User: A tryptophan on a helix, with other aromatic residues nearby, marks this site on a HicB family antitoxin from Cyanophyceae.

The target sequence: MTNTISHRGYVGQVTIDVEDNCLYAQLINAPKVHFTCEGQTVSELVKSFSSWIDDYIAGFSEAGLDVVQPQVLAAA

The starting nanobody: QVQLQESGGGLEQPGGSLRLSCATSGVIYRILANGWYRQAPGKQRELVATFILNEDPEYADFVEGRFTISRDNAKNTVYLQMNGLRPEDTAVYYCHALVQISRGSGLRNYWGQGTQVTVSS

Here is the predicted structure of the unmutated complex.
Amino acid sequence: MTNTISHRGYVGQVTIDVEDNCLYAQLINAPKVHFTCEGQTVSELVKSFSSWIDDYIAGFSEAGLDVVQPQVLAAA
Amino acid sequence: QVQLQESGGGLEQPGGSLRLSCATSGVIYRILANGWYRQAPGKQRELVATFILNEDPEYADFVEGRFTISRDNAKNTVYLQMNGLRPEDTAVYYCHALVQISRGSGLRNYWGQGTQVTVSS
């Protein structure tokens, strides 16, 4: 069982942060793209993750830079 | 709220050198890409050199080893050392940064005002 969320093939590993009383997601399947986001609910977390991924793709494309493609993860 | 301040352009002879600087200031969580583009009259803006995702820098093919990008992360400043200048390097050079302004917010492209580099005989 994995606690993950996904958007456009990008996968975020979900973790509970007891000290900050929040959920966060860490991007795990795009080499060298180090991103985390947080939310108070799963819905907020998914929204933040999805928005960041959209902005990443659009921003790199607009700047003429290669977008790091998501890797297919081994089944968990 | 994010500002890019370029400097170091000017007039130079073929074979000469210039060093460009660009300081990024404002509310910055981190910078995902930071580098230089150029635009000559009548041409499209093109990548010169950039740092991407804390990797070794990428250079356009036309650089041919003549330019070196470097950075000082403590100052959020990127530099372009331009050696062996040629007349075809004449252009406005723009600093670029793709900046994430907070831990959970999106990214935006930011551009400087540009600094003129002129190489004439």

How do they meet?

Model: That tryptophan, target W52, touches binder L32, Q100 and L107. Binder I52, L53 and L98 gather around target F60, while binder E55 forms a salt bridge with target K32. However plausible they seem, all structures and binding effects here are computed rather than measured.

User: Evaluate G106→R: is the predicted binder better, worse or equivalent?

Model: Equivalent. This CDR3 glycine only grazes target D55. Arginine lies against target S51 and D55 and forms a salt bridge with the latter, and the backbone of binder L107 gains a hydrogen bond to the same aspartate. The added contacts bring no clear benefit, so the starting sequence remains the parent, the design on which mutations are made.

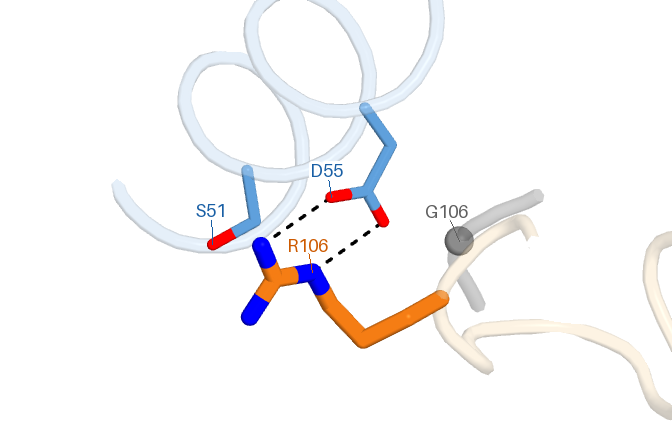
G106→R beside target S51 and D55, with the old side chain gray, the new one orange and target residues blue. Throughout, dashed lines are the polar contacts of just the one model drawn; the discussion ignores those that don't recur across predictions.

User: Is predicted binding impaired by L32→D/N109→D?

Model: Yes, severely. In the parent, L32 in CDR1 rests on target W52, and N109 in CDR3 hydrogen-bonds to target E62 and the backbone of G59. The mutant has no reliable placement on the target. Charge beside the tryptophan or repulsion from the glutamate could be responsible. The parent stays.

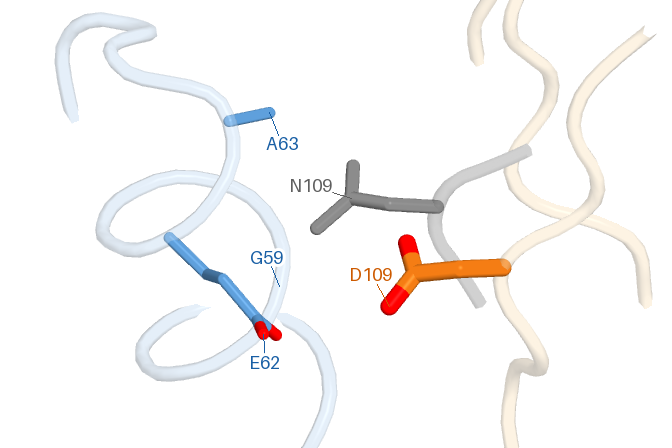
N109→D with target G59, E62 and A63.

User: True or false: with L32→Y/L53→E/L107→F, the nanobody is expected to bind less well than the parent.

Model: True, far less well, so it is dropped. These leucines, one from each CDR, cover target V33, W52, D55 and F60 between them, and the mutant cannot be positioned with confidence. Glutamate may suit the nonpolar patch poorly, or the rings may crowd the tryptophan.

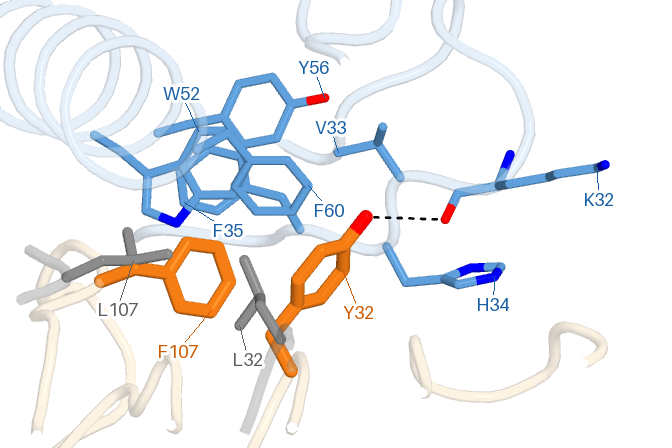
L107→F and L32→Y near target F35, W52, Y56 and F60.

User: Is the L53→F/N54→E design predicted to bind worse?

Model: No, better, and it becomes the parent. In CDR2, L53 touches target V33 and F60, whereas phenylalanine also reaches H34, W52 and Y56. Binder N54 has no stable contact, and glutamate only brushes target H34. A ring filling an aromatic hollow is the likelier explanation, though the mutations are not separated.

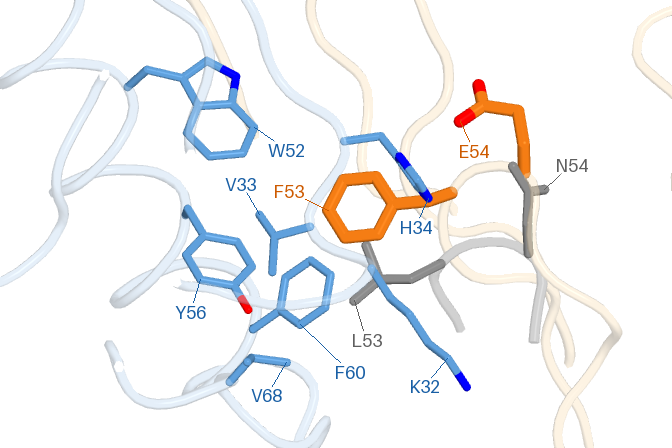
L53→F/N54→E among target V33, H34, W52, Y56 and F60.

User: Predicted gain, loss or no change from E54→L?

Model: Loss, so E54 stays. Leucine gives up the light touch on target H34, and target K32 now lies against binder F53 instead of E55. Even a peripheral residue may influence how its loop sits.

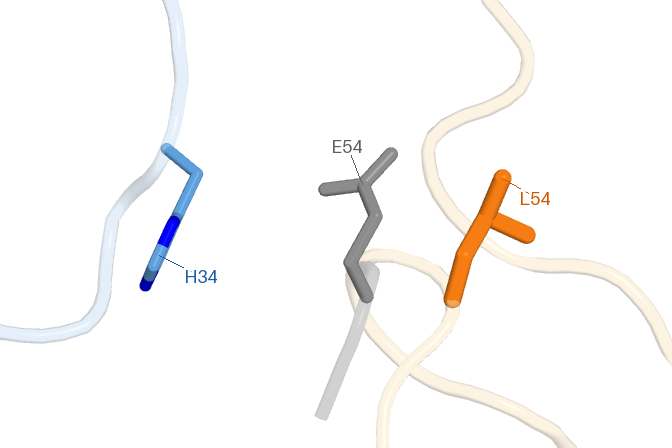
E54→L beside target H34.

User: How does E54→V/E55→K/H96→F come out in the predictions: better, worse or equivalent?

Model: Much worse, and the parent is kept. Its E54 grazes target H34, its E55 touches target K32 and hydrogen-bonds to H34, and its H96 in CDR3 rests on target A63. No trustworthy complex emerges for the mutant. Placing lysine beside the target's lysine is one possible cause.

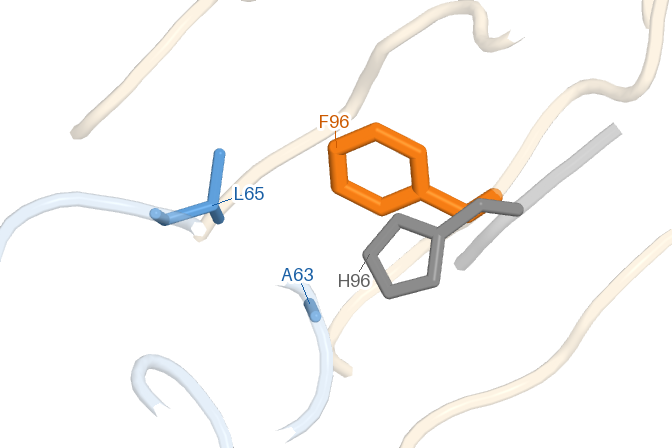
H96→F with target A63 and L65.

User: Does E55→D/P57→I impair modelled binding?

Model: Yes, so neither is kept. Aspartate preserves the charge but loses the contacts with target K32 and H34, probably because it is shorter. Binder position 57, also in CDR2, makes no lasting contact either way. A new salt bridge from binder D56 to target K32 does not compensate.

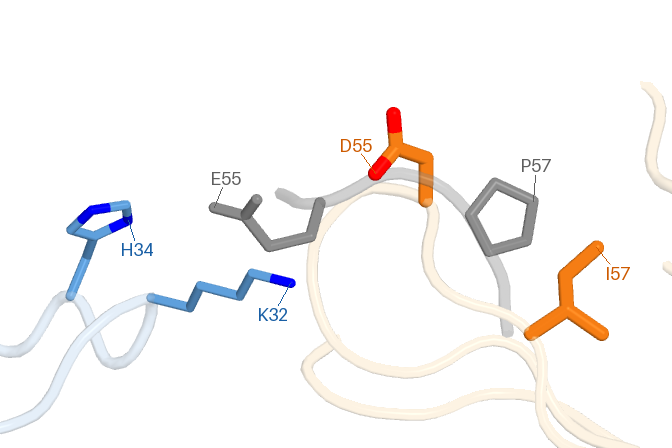
E55→D/P57→I with target K32 and H34.

User: True or false: G104→D weakens predicted binding.

Model: False; it strengthens it, and this design becomes the parent. The CDR3 glycine skims target S48, while aspartate has no consistent partner. Binder L98 settles against target G59, as in the starting design, but the contacts do not clearly explain the gain.

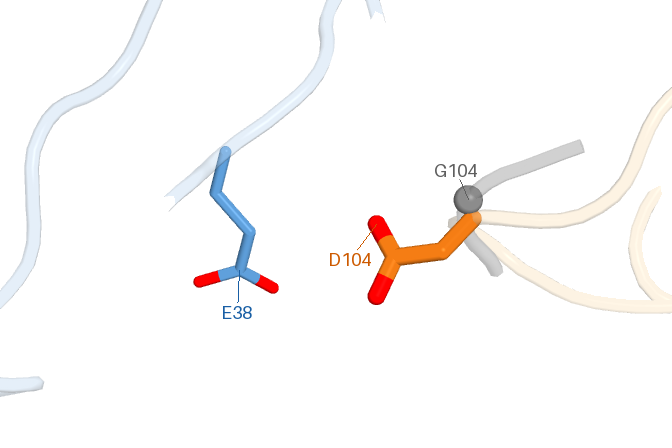
G104→D with target E38.

User: Is I28→P/L98→F/G106→R expected to bind worse?

Model: No, better, and all are carried forward. In CDR3, F98 keeps leucine's contacts with target G59 and F60 and adds Y56, plausibly fitting the aromatic cluster more fully. Binder R106 reaches target S51 and pairs with D55, while position 28 in CDR1 stays off the interface.

Elsewhere, binder A33, E54 and S105 gain contacts with target F60, H34 and S48 respectively, and binder R30 and R103 lose theirs with target H34 and E38. No single mutation can take the credit, and G106→R alone is neutral in the starting design.

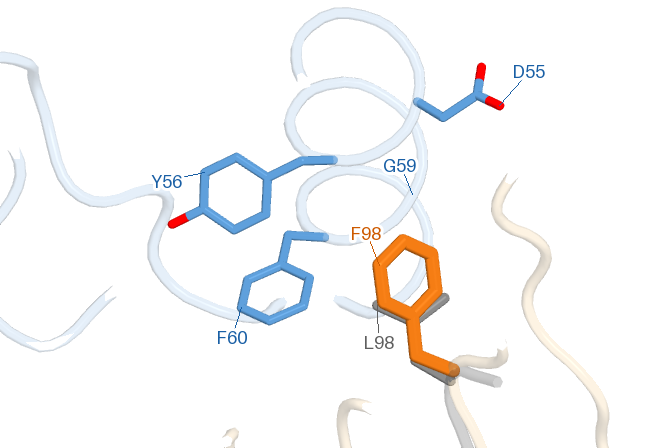
L98→F beside target D55, Y56, G59 and F60.

User: Gain, loss or no change in computed binding from F53→Y/E54→H/D104→S?

Model: A large loss, so the parent stands. Binder Y53 lies along target K32, V33 and H34, losing phenylalanine's contacts with W52, Y56 and F60. Its hydroxyl may be hard to bury there. Binder H54 loses target H34, and binder A33 loses target F60. Binder S104 takes over from S105 in hydrogen-bonding to target S48, and binder R103 regains target E38, without rescuing the design.

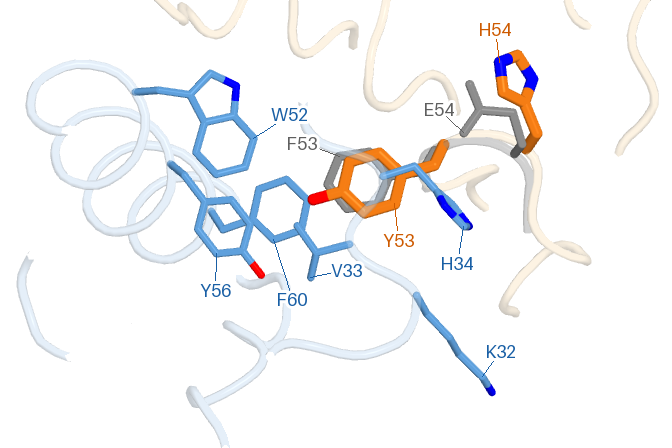
F53→Y and E54→H among target K32, V33, H34, W52, Y56 and F60.

User: Evaluate E55→L/R108→Y: a better, worse or equivalent predicted binder?

Model: Worse, and it is set aside. Leucine still touches target K32 but cannot hydrogen-bond to H34, and tyrosine in CDR3 forfeits arginine's salt bridge with target D55. CDR2 also loses packing against target H34 and L65, although binder R30 recovers its hydrogen bond. Either polar loss could matter.

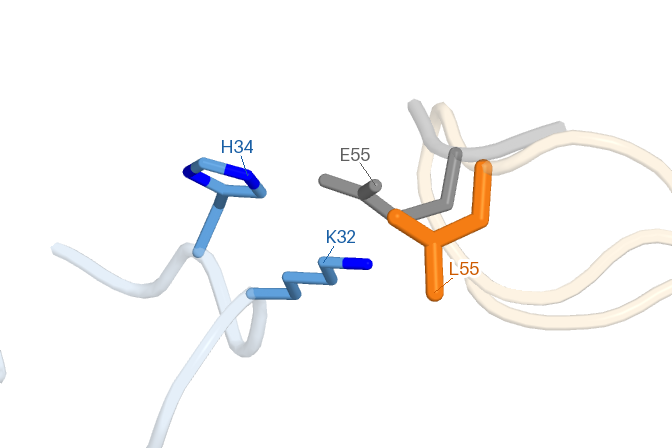
E55→L beside target K32 and H34.

User: Is binding predicted to suffer with D104→E/N109→F?

Model: Yes, greatly, so the parent is unchanged. Binder position 104 remains marginal. Phenylalanine spreads over target G59, F60, A63 and L65 but lacks asparagine's hydrogen bonds to G59 and E62. Despite some new packing elsewhere, binder A33 leaves target F60, and binder E54 and E55 stop lying against target H34. Nonpolar bulk seems a poor substitute for those bonds.

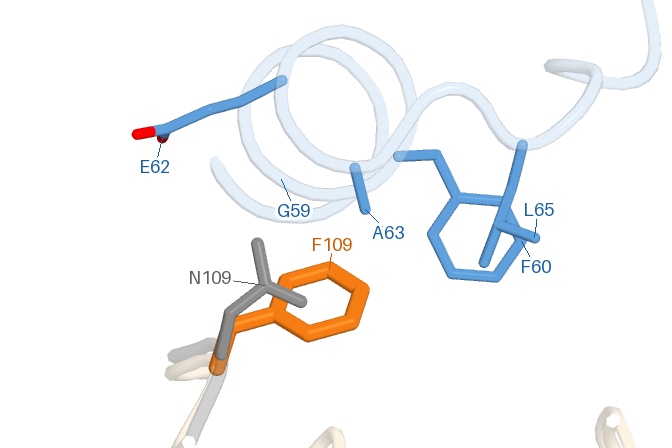
N109→F with target G59, F60, E62, A63 and L65.

User: True or false: with I52→L/S105→Q, modelled binding falls below the parent's.

Model: False; it improves, giving a new parent. L52 in CDR2 touches target F60 and L65 just as isoleucine does. In CDR3, serine hydrogen-bonds to target S48 and touches W52, while the longer glutamine trades that bond for packing across target F35, C37, S48 and W52. Its reach may explain the gain, though leucine's shape could contribute.

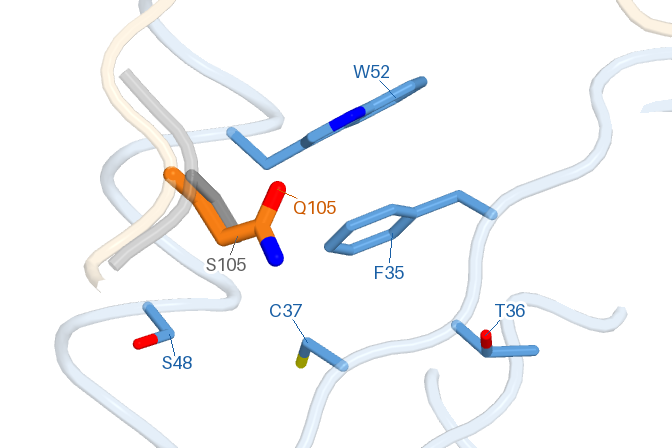
S105→Q among target F35, T36, C37, S48 and W52.

User: Is the F53→L/L107→Y design expected to bind worse?

Model: Yes, worse, so it is not kept. Leucine at binder position 53 retains only target V33 and F60. Binder Y107 keeps target W52 and the backbone hydrogen bond to D55 but no longer nestles against D55 and Y56. Thinner coverage of the aromatic cluster probably outweighs new polar contacts from binder Q105 and R106.

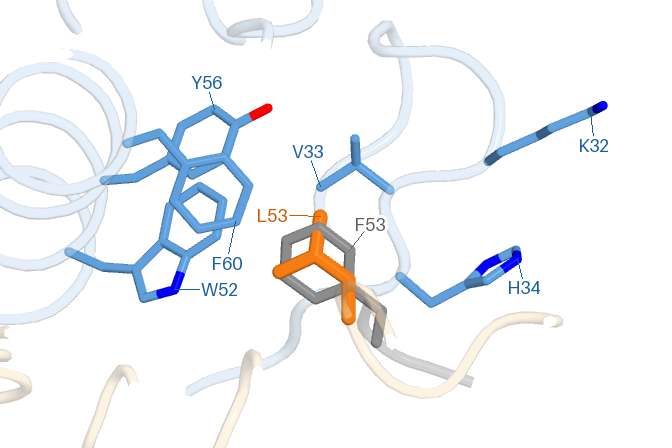
F53→L among target V33, H34, W52, Y56 and F60.

User: Predicted gain, loss or no change from F98→Y/R108→D?

Model: Loss, and the parent stays. Tyrosine keeps the ring's contacts and adds hydrogen bonds to the target backbone at D55 and Y56. However, binder D108 replaces the salt bridge to target D55 with a like charge near target E62, and binder L107 loses target Y56. The charge reversal is the likelier cause.

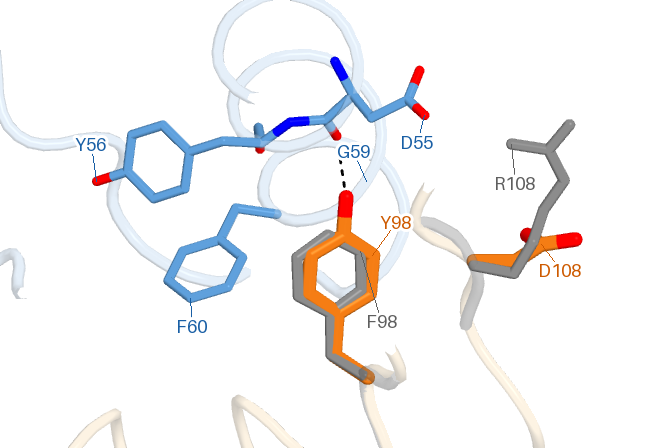
F98→Y/R108→D with target D55, Y56, G59 and F60.

User: Evaluate T50→I/F98→Y/N109→W: better, worse or equivalent by prediction?

Model: Far worse. Binder position 50 in CDR2 only skims target L65 either way. Binder Y98 again bonds to the target backbone, but its packing shrinks to F60. Binder W109 keeps the bond to target G59 and extends over F60, A63 and L65, yet loses the bond to E62. Binder L52, L107 and R108 all lose contacts, suggesting that the bulky ring displaces its neighbours.

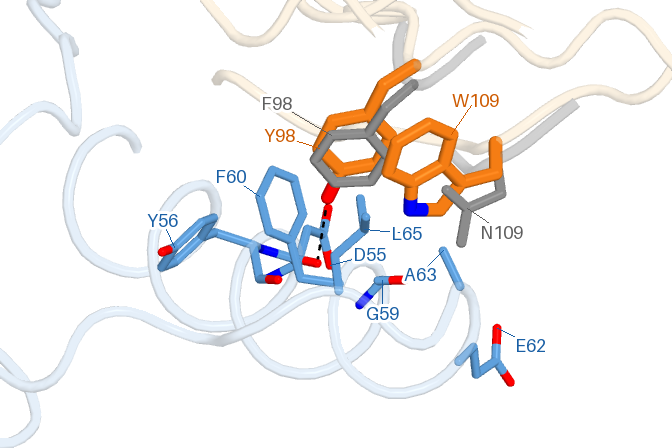
N109→W and F98→Y near target D55, Y56, G59, F60, E62, A63 and L65.

User: Which design is best overall?

Model: The one carrying I28→P/I52→L/L53→F/N54→E/L98→F/G104→D/S105→Q/G106→R. It is predicted to bind far better than the start, with a confidently modelled interface.

Its sequence: QVQLQESGGGLEQPGGSLRLSCATSGVPYRILANGWYRQAPGKQRELVATFLFEEDPEYADFVEGRFTISRDNAKNTVYLQMNGLRPEDTAVYYCHAFVQISRDQRLRNYWGQGTQVTVSS

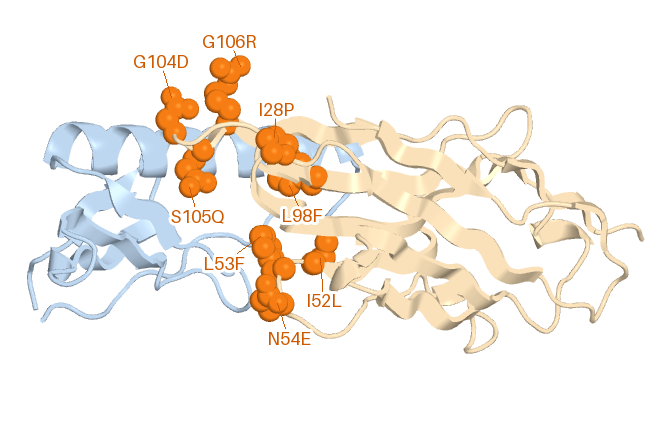
The final complex, with the target pale blue, the binder pale orange and side chains that differ from the start as orange spheres.

User: What does this target want from a binder?

Model: The predictions favor close nonpolar coverage of target W52, Y56 and F60, with phenylalanine at binder positions 53 and 98 and leucine at 32, 52 and 107. They also favor binder Q105 reaching toward target F35 and C37. Around that core they favor matched polar partners: binder E54 and E55 near target H34 and K32, binder R108 at target D55, and binder N109 at target G59 and E62. Binder D104 helps for unclear reasons.

They disfavor designs that put charge into the core, shrink or hydroxylate binder F53, replace binder E55 or R108, or put an acid or large ring at binder position 109. Most of these preferences are inferred from combined mutations, and extra contacts alone do not ensure better predicted binding.